# Tuning a minibinder against a bacterial YlbF family regulator

The target was a bacterial regulator of the YlbF family, and the binder was a 65-residue miniprotein.

Target sequence: MDIIKMAREMGKEIQKSEIYANLNAAKKNNDEDEQLQDLIGQFNLKRIAINNQINDNQKHDEDEMRKLDSELKEIYNKILTNENMAAYNDAKNAMDDLMNQVSTILMHSVNGADPETCPSKQESGCSGSCSSCSGCH

Starting binder: QRFSASEVIRAFLQFLIELARRSGDGDPESLREAFRQAEAFFRYVFPFEDIEEDFRIAKRLFLRQ

Folding the sequences together gives this model.
Amino acid sequence: MDIIKMAREMGKEIQKSEIYANLNAAKKNNDEDEQLQDLIGQFNLKRIAINNQINDNQKHDEDEMRKLDSELKEIYNKILTNENMAAYNDAKNAMDDLMNQVSTILMHSVNGADPETCPSKQESGCSGSCSSCSGCH
Amino acid sequence: QRFSASEVIRAFLQFLIELARRSGDGDPESLREAFRQAEAFFRYVFPFEDIEEDFRIAKRLFLRQ
């Protein structure tokens, strides 16, 4: 079987997964959350204002920059605590974890490990001896 | 003039690092989580922008120091 063809089949299986469905549902919930979209709009306006201050090689008003930074921080904190954005972060983390597991298996396989038994998660601190750790197979 | 997503991301990531330093909560795991949340947010807001290089550079600068 061609390796590239196998990767395309994996992509199809990813799209059938609950992880993929949850991520798409979280995106839709974000898109339909009018309060969240208003906060994102406010965020974009503040980032444009900050970029204008940074790109102006004339004197910067230190008090205005401090105010803009504070307002951007406040808006960002509201976005992160929005329940729909928090669910999106969780769904994105789950997808990232899946992709990291796939990448870890592939990395071990390239290095000569058995793809059926190699770790799917990176480990820290266990090297050379597994008498105090669970076995690495 | 439009600003690229990369200019906004870089400026915002510098802001996050300064915020973490001022709060005294600049331990590596807290910073890693903050970068993960920021990356998810920017990928939601800018889904068609190539942000991977900017985030890779920022992570090397701030998580490996």

The site lay on the target's helices, where hydrophobic and aromatic residues such as I40, F43, L72, Y76 and M85 mixed with charged ones such as R47, K73, K92 and D96. All structures and outcomes here came from a structure prediction model and its scoring of the interface, with nothing measured at the bench. Each mutant was built on the running best and compared with it, and every change was in the binder.

## 1. V8E

V8E, in the binder's first helix, made binding more likely by the model. The starting design could not be placed reliably on the target, whereas the mutant docked with E8 in a salt bridge to target R47. A carboxylate can pair with arginine as valine cannot, which probably helped fix the orientation. This became the running best.

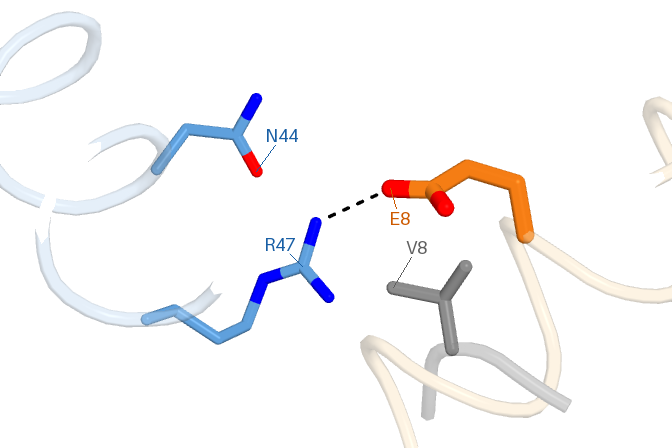
V8E near target N44 and R47, with the old side chain gray, the new one orange and target residues blue. Each close-up shows one of several predicted models, with close polar atoms joined by dashes; the discussion ignores those that don't recur across predictions.

## 2. R2P, S4P, L19D

The mutant with R2P, S4P and L19D ranked higher and was carried forward. Neither N-terminal loop position held a steady contact before or after. In helix 1, L19 had lain against target F43 and Y76, while D19 formed a salt bridge with target K73. The binder shifted, bringing its F12 onto target L72 and Y76 and taking its F15 off F43 and L72. The new charge pair may have favored this placement, though the prolines could have contributed.

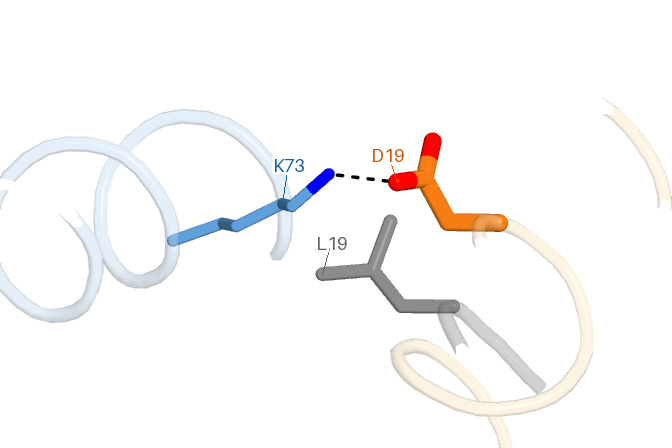
L19D beside target K73.

## 3. E8K, D19M, F41W

Combining E8K, D19M and F41W was predicted to be severely damaging, and the mutant was dropped. No reliable docking remained. The changes removed the acids paired with target R47 and K73, and enlarged a helix 2 ring that had rested on target F43, Y76 and I79. Charge repulsion, lost salt bridges or crowding could each have been responsible.

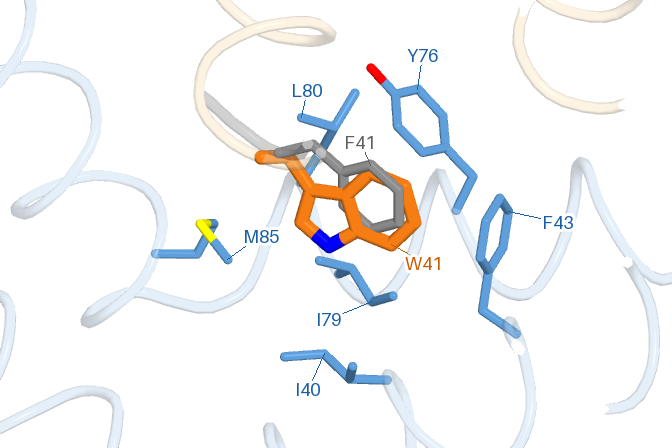
F41W with target I40, F43, Y76, I79, L80 and M85.

## 4. A38I, E39R, F41M, V45E

With A38I, E39R, F41M and V45E, all in helix 2, the design ranked far lower and was discarded. The model could no longer settle on a binding position. Binder A38 had made a backbone hydrogen bond to target Y76, and E39 had only grazed target K92. Losing the F41 ring and putting a charge where V45 had met target I40 both looked unsuited to this nonpolar surface.

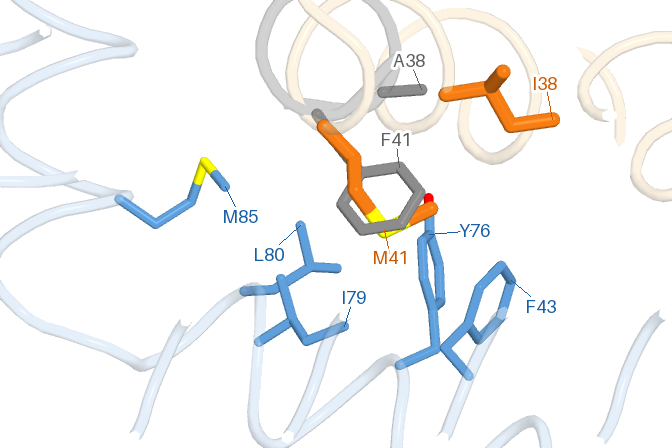
F41M and A38I with target F43, Y76, I79, L80 and M85.

## 5. Q37V, A38E, F41Y

Q37V, A38E and F41Y left the binder much less likely to bind, by the model, so the running best stood. Again there was no dependable docked structure. Binder Q37 had rested on target L80, with A38 beside target Y76. Tyrosine kept a ring at 41 but added a hydroxyl, which is costly to bury without a partner, although the other changes may have mattered as much.

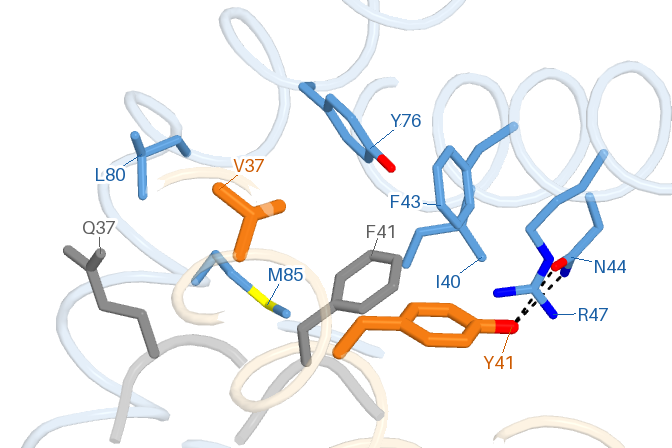
F41Y and Q37V with target I40, F43, N44, R47, Y76, L80 and M85.

## 6. E8G

E8G alone was inferior by the score and was not kept. Glutamate had lain along target R47 and paired with its charge, while glycine merely brushed target N51. This supported a role for the salt bridge, though glycine also tends to destabilize helices.

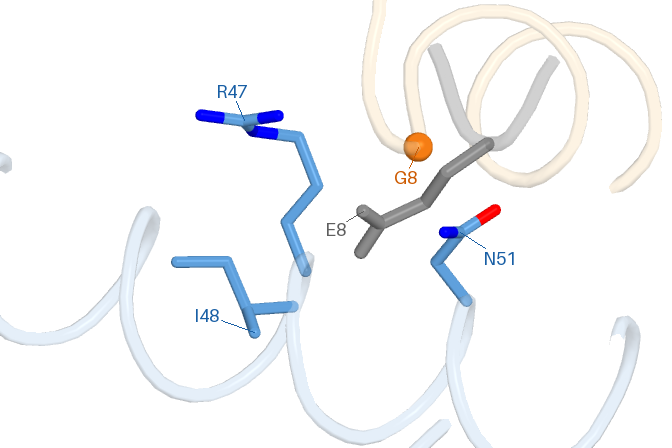
E8G with target R47, I48 and N51.

## 7. A5V, F12Y, F46Y

The A5V, F12Y and F46Y mutant ranked far lower and was set aside. Position 5 made no lasting contact either way. Binder F12 had touched target F43, L72, K73 and Y76, but tyrosine retained only F43 and L72. In a loop, F46Y traded packing on target F43 and R47 for hydrogen bonds to N44 and R47. Those bonds apparently could not make up for the lost packing.

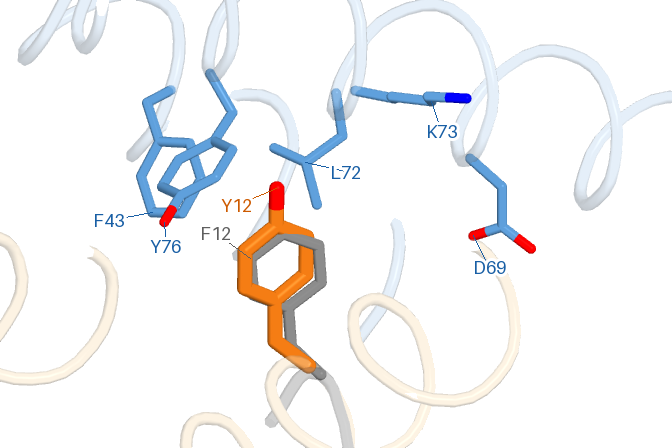
F12Y with target F43, D69, L72, K73 and Y76.

## 8. F41H

On its own, F41H was predicted to be highly damaging and was rejected. Phenylalanine had nestled against target F43, Y76 and I79; with histidine, the model found no convincing complex. This isolated position 41 as important, and suggested that a smaller, polar ring could not satisfy the hydrophobic patch.

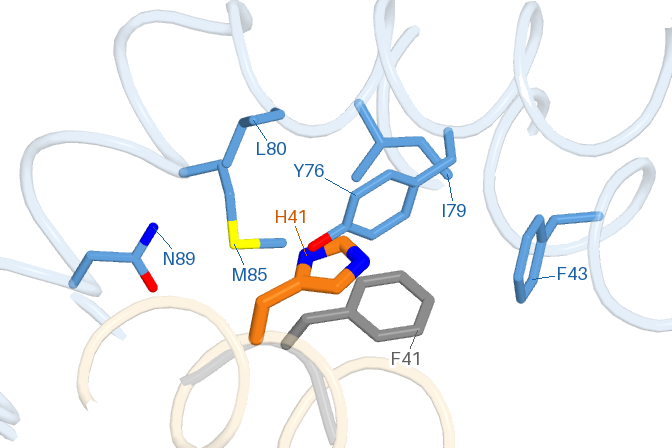
F41H with target F43, Y76, I79, L80, M85 and N89.

## 9. L16F, E18S, Q37M

L16F, E18S and Q37M together were inferior by the score, leaving the running best in place. Binder L16 had touched target K73 and Y76, whereas phenylalanine met F43 and Y76. Position 18 had no steady partner, and M37 stayed on target L80. Binder E8 also lost its packing against target R47, so the bulkier residue at 16 may have disturbed the seating of helix 1.

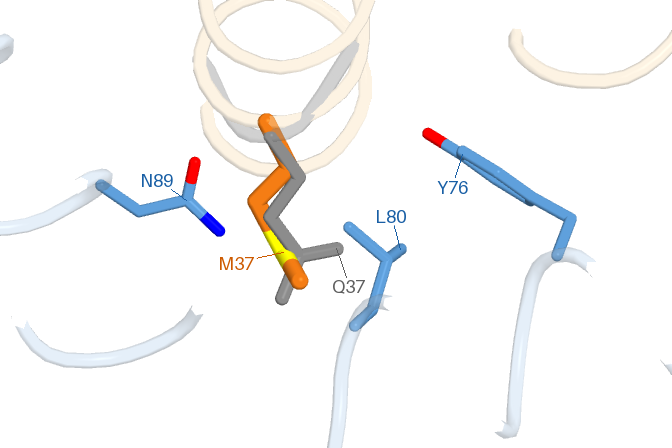
Q37M near target Y76, L80 and N89.

## 10. Q1P, F15L, A40N

The model judged the mutant carrying Q1P, F15L and A40N more likely to bind, and it became the running best. Binder A40 had sat against target Y88, N89 and K92. Asparagine kept the K92 contact and hydrogen-bonded to N89 and N93, a plausible match for this polar stretch. Binder R36 also gained hydrogen bonds to target N93, and F41 reached target M85. P1 only skimmed target N44, while L15 kept D69 but let go of S70 and K73. No change could be credited individually.

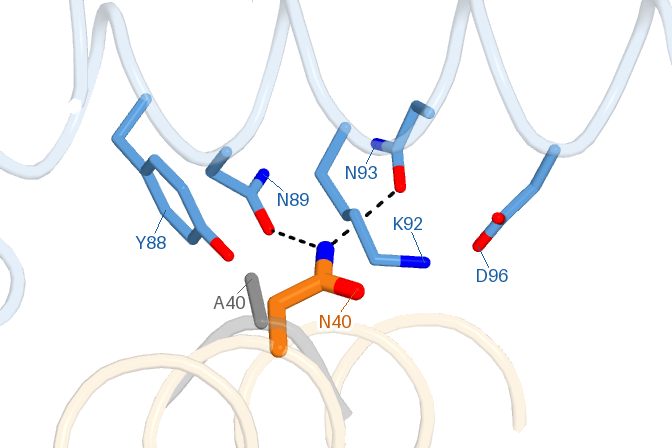
A40N with target Y88, N89, K92, N93 and D96.

## 11. F3P, R36K, F42Y

F3P, R36K and F42Y were predicted to be advantageous as a set, and all were kept. Lysine at 36 still hydrogen-bonded to target N93, but its salt bridge went to D96, where arginine's had gone to D97. Position 3 still grazed target R47, and position 42 still leaned on target F43. Binder E8 and F46 regained packing against R47, so a better overall fit may have contributed.

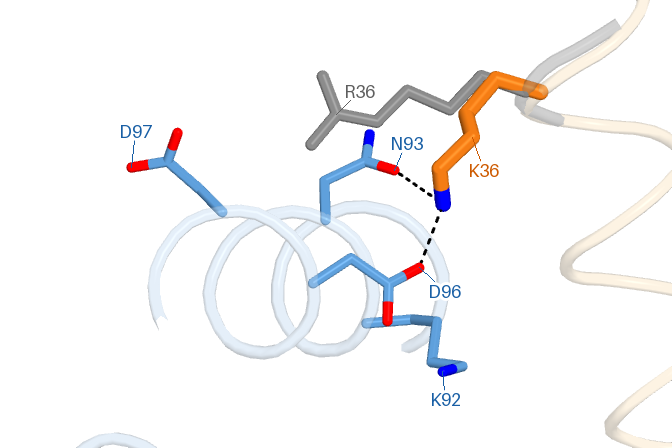
R36K with target K92, N93, D96 and D97.

## 12. V45I

V45I ranked about level with the running best and was not adopted. Valine had touched target I40, and the longer isoleucine reached F43 as well. There seemed to be room for the extra carbon, but little reward for it.

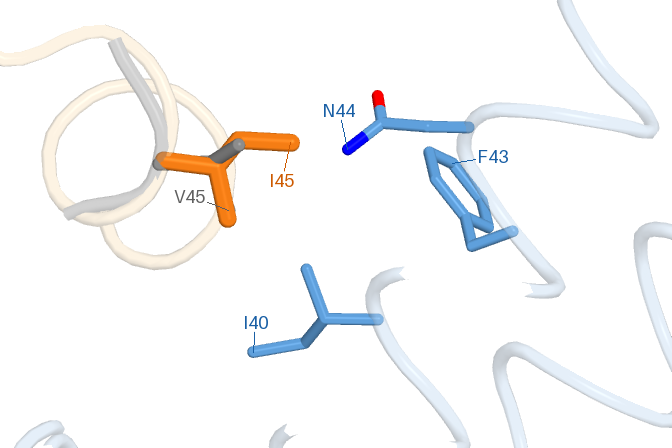
V45I with target I40, F43 and N44.

## 13. P4Y, A38T, F41H, Y42F

The combination of P4Y, A38T, F41H and Y42F was far inferior by the score and was dropped. Histidine at 41 held target Y76 and I79 but lost I40, F43 and M85. Binder T38 hydrogen-bonded to Y76, while F42 retained only a glancing contact with F43. Y4 brushed target N51, and binder P1 and P2 lost their hold on target N44, R47 and I48. Given mutant 8, F41H was the leading suspect.

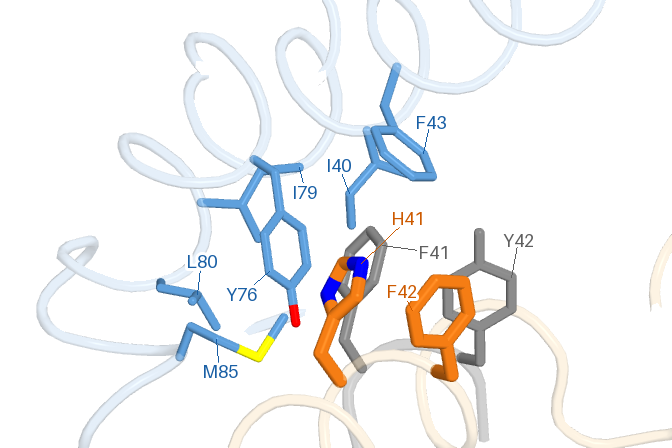
F41H and Y42F with target I40, F43, Y76, I79, L80 and M85.

## 14. P2E, F12M, F41A

P2E, F12M and F41A made predicted binding far less likely, and none was retained. Binder P2 had rested on target I48 and made a backbone hydrogen bond to R47, while glutamate found no stable partner. M12 lost target L72, and A41 touched only target M85. The binder shifted, probably because so much nonpolar contact had been removed.

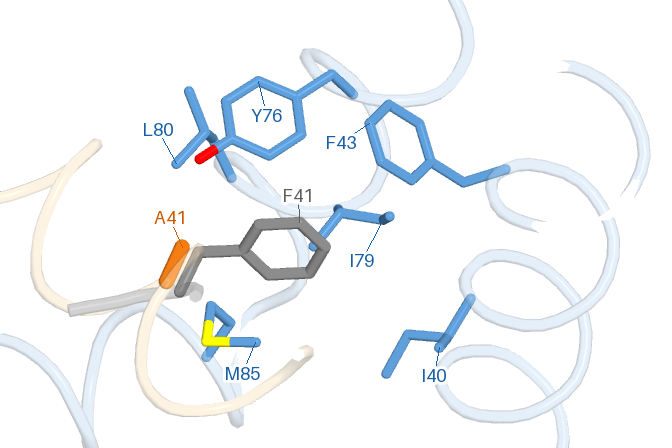
F41A with target I40, F43, Y76, I79, L80 and M85.

## 15. A5S, S6A, Q37P, F48E

With A5S, S6A, Q37P and F48E, the design ranked higher and became the running best. Binder Q37 had by then been only skimming target Y76, L80 and N89, whereas proline settled against L80. Binder L15 also regained target K73. Positions 5, 6 and 48 had no steady contacts before or after, so any effect from them was presumably indirect. The contacts did not clearly explain the gain.

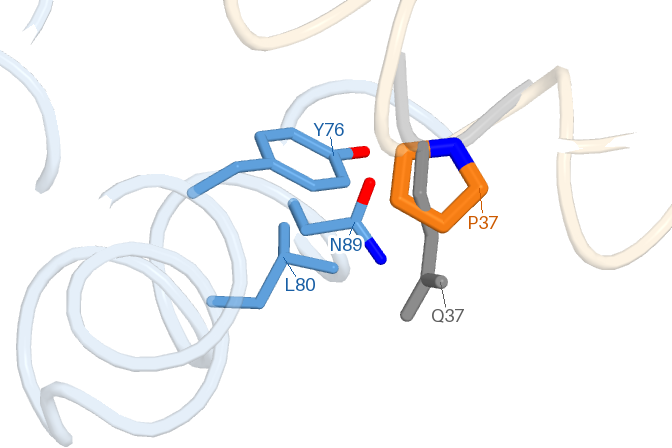
Q37P near target Y76, L80 and N89.

## 16. P37D

P37D was predicted to be tolerated, with no real gain, so proline stayed. Aspartate also lay against target L80, and binder K36 swapped packing on target N93 for a hydrogen bond. Proline itself therefore seemed unnecessary for the previous improvement.

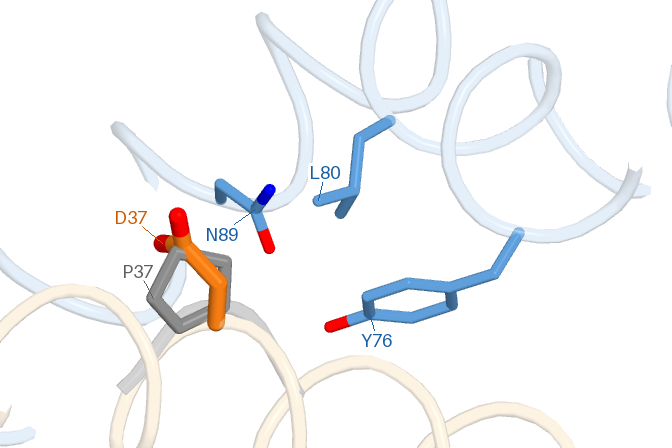
P37D near target Y76, L80 and N89.

## 17. S23R, E29A, R43E

S23R, E29A and R43E left the score essentially unchanged and were not carried forward. Positions 23 and 29 had no lasting target contacts. Binder R43 had sat near the like charge of target K92, and glutamate turned that into a salt bridge. However, binder K36 now lay close to K92, which may have offset the benefit.

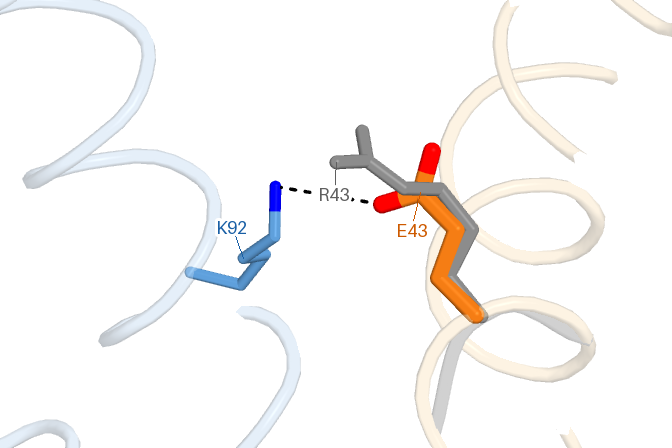
R43E beside target K92.

## 18. V45L

By the model, V45L was about as likely to bind as the running best, which kept its valine. Like isoleucine, leucine added target F43 to the existing I40 contact. Both results suggested that valine already supplied enough hydrophobic surface there.

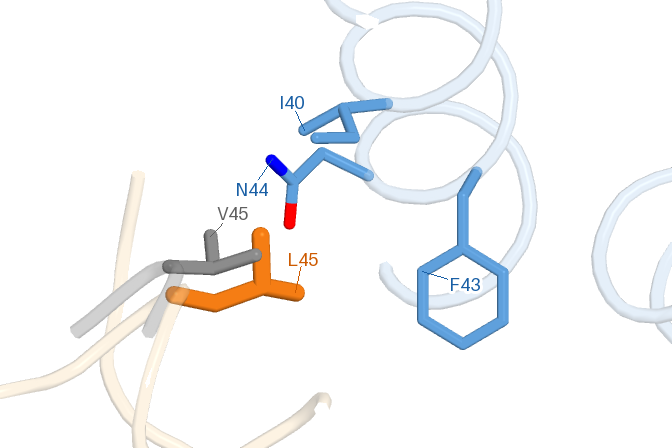
V45L with target I40, F43 and N44.

## 19. E8F, L16D, F41L, Y42L

The E8F, L16D, F41L and Y42L mutant ranked far lower and was discarded. Binder F8 lay against target F43, R47 and L72, but gave up glutamate's salt bridge to R47 and hydrogen bond to N51. D16 hydrogen-bonded to target Y76 and lost K73, as did binder L15 and D19 in their packing. L41 kept most of phenylalanine's partners except target I40, and L42 still touched F43. The damage plausibly reflected a loosened helix 1 as well as the lost rings.

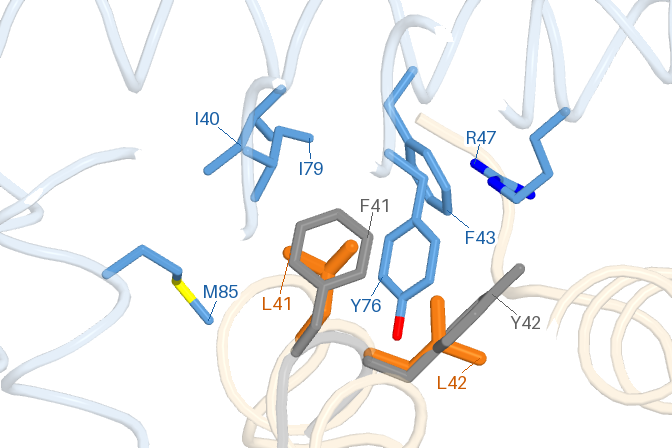
F41L and Y42L with target I40, F43, R47, Y76, I79 and M85.

## What the predictions favored

The best design was mutant 15, which ranked far above the start and had a confidently predicted interface. It combined the changes from mutants 1, 2, 10, 11 and 15.

Final binder: PPPPSAEEIRAFLQLLIEDARRSGDGDPESLREAFKPAENFYRYVFPEEDIEEDFRIAKRLFLRQ

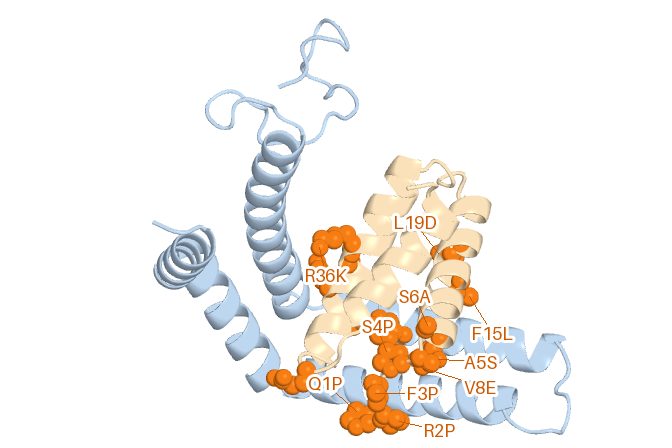
The final complex, with the target pale blue, the binder pale orange and side chains that differ from the start as orange spheres.

The predictions favored a hydrophobic center with polar partners around it. Binder F41 covered target I40, F43, Y76, I79 and M85, and every mutant replacing it ranked far lower, though only histidine was tested alone. Binder F12, L16 and Y42 filled out that center, and V45 could equally be isoleucine or leucine. Binder Y44, never varied, packed against target K27, N30, I40 and Y88 and hydrogen-bonded to D31 and Q37.

Around the center, the best-supported preference was an acid at binder position 8, facing target R47. The favored design also placed D19 against target K73, K36 against target D96, N40 by target N89 and N93, and P2 on target I48, although each arrived alongside other changes.

The predictions argued against removing the acid at 8, replacing the phenylalanine at 41 and, less certainly, altering F12 or L16. Extra hydrogen bonds or salt bridges did not reliably help, so the model favored polar groups that met a partner while leaving the central packing intact.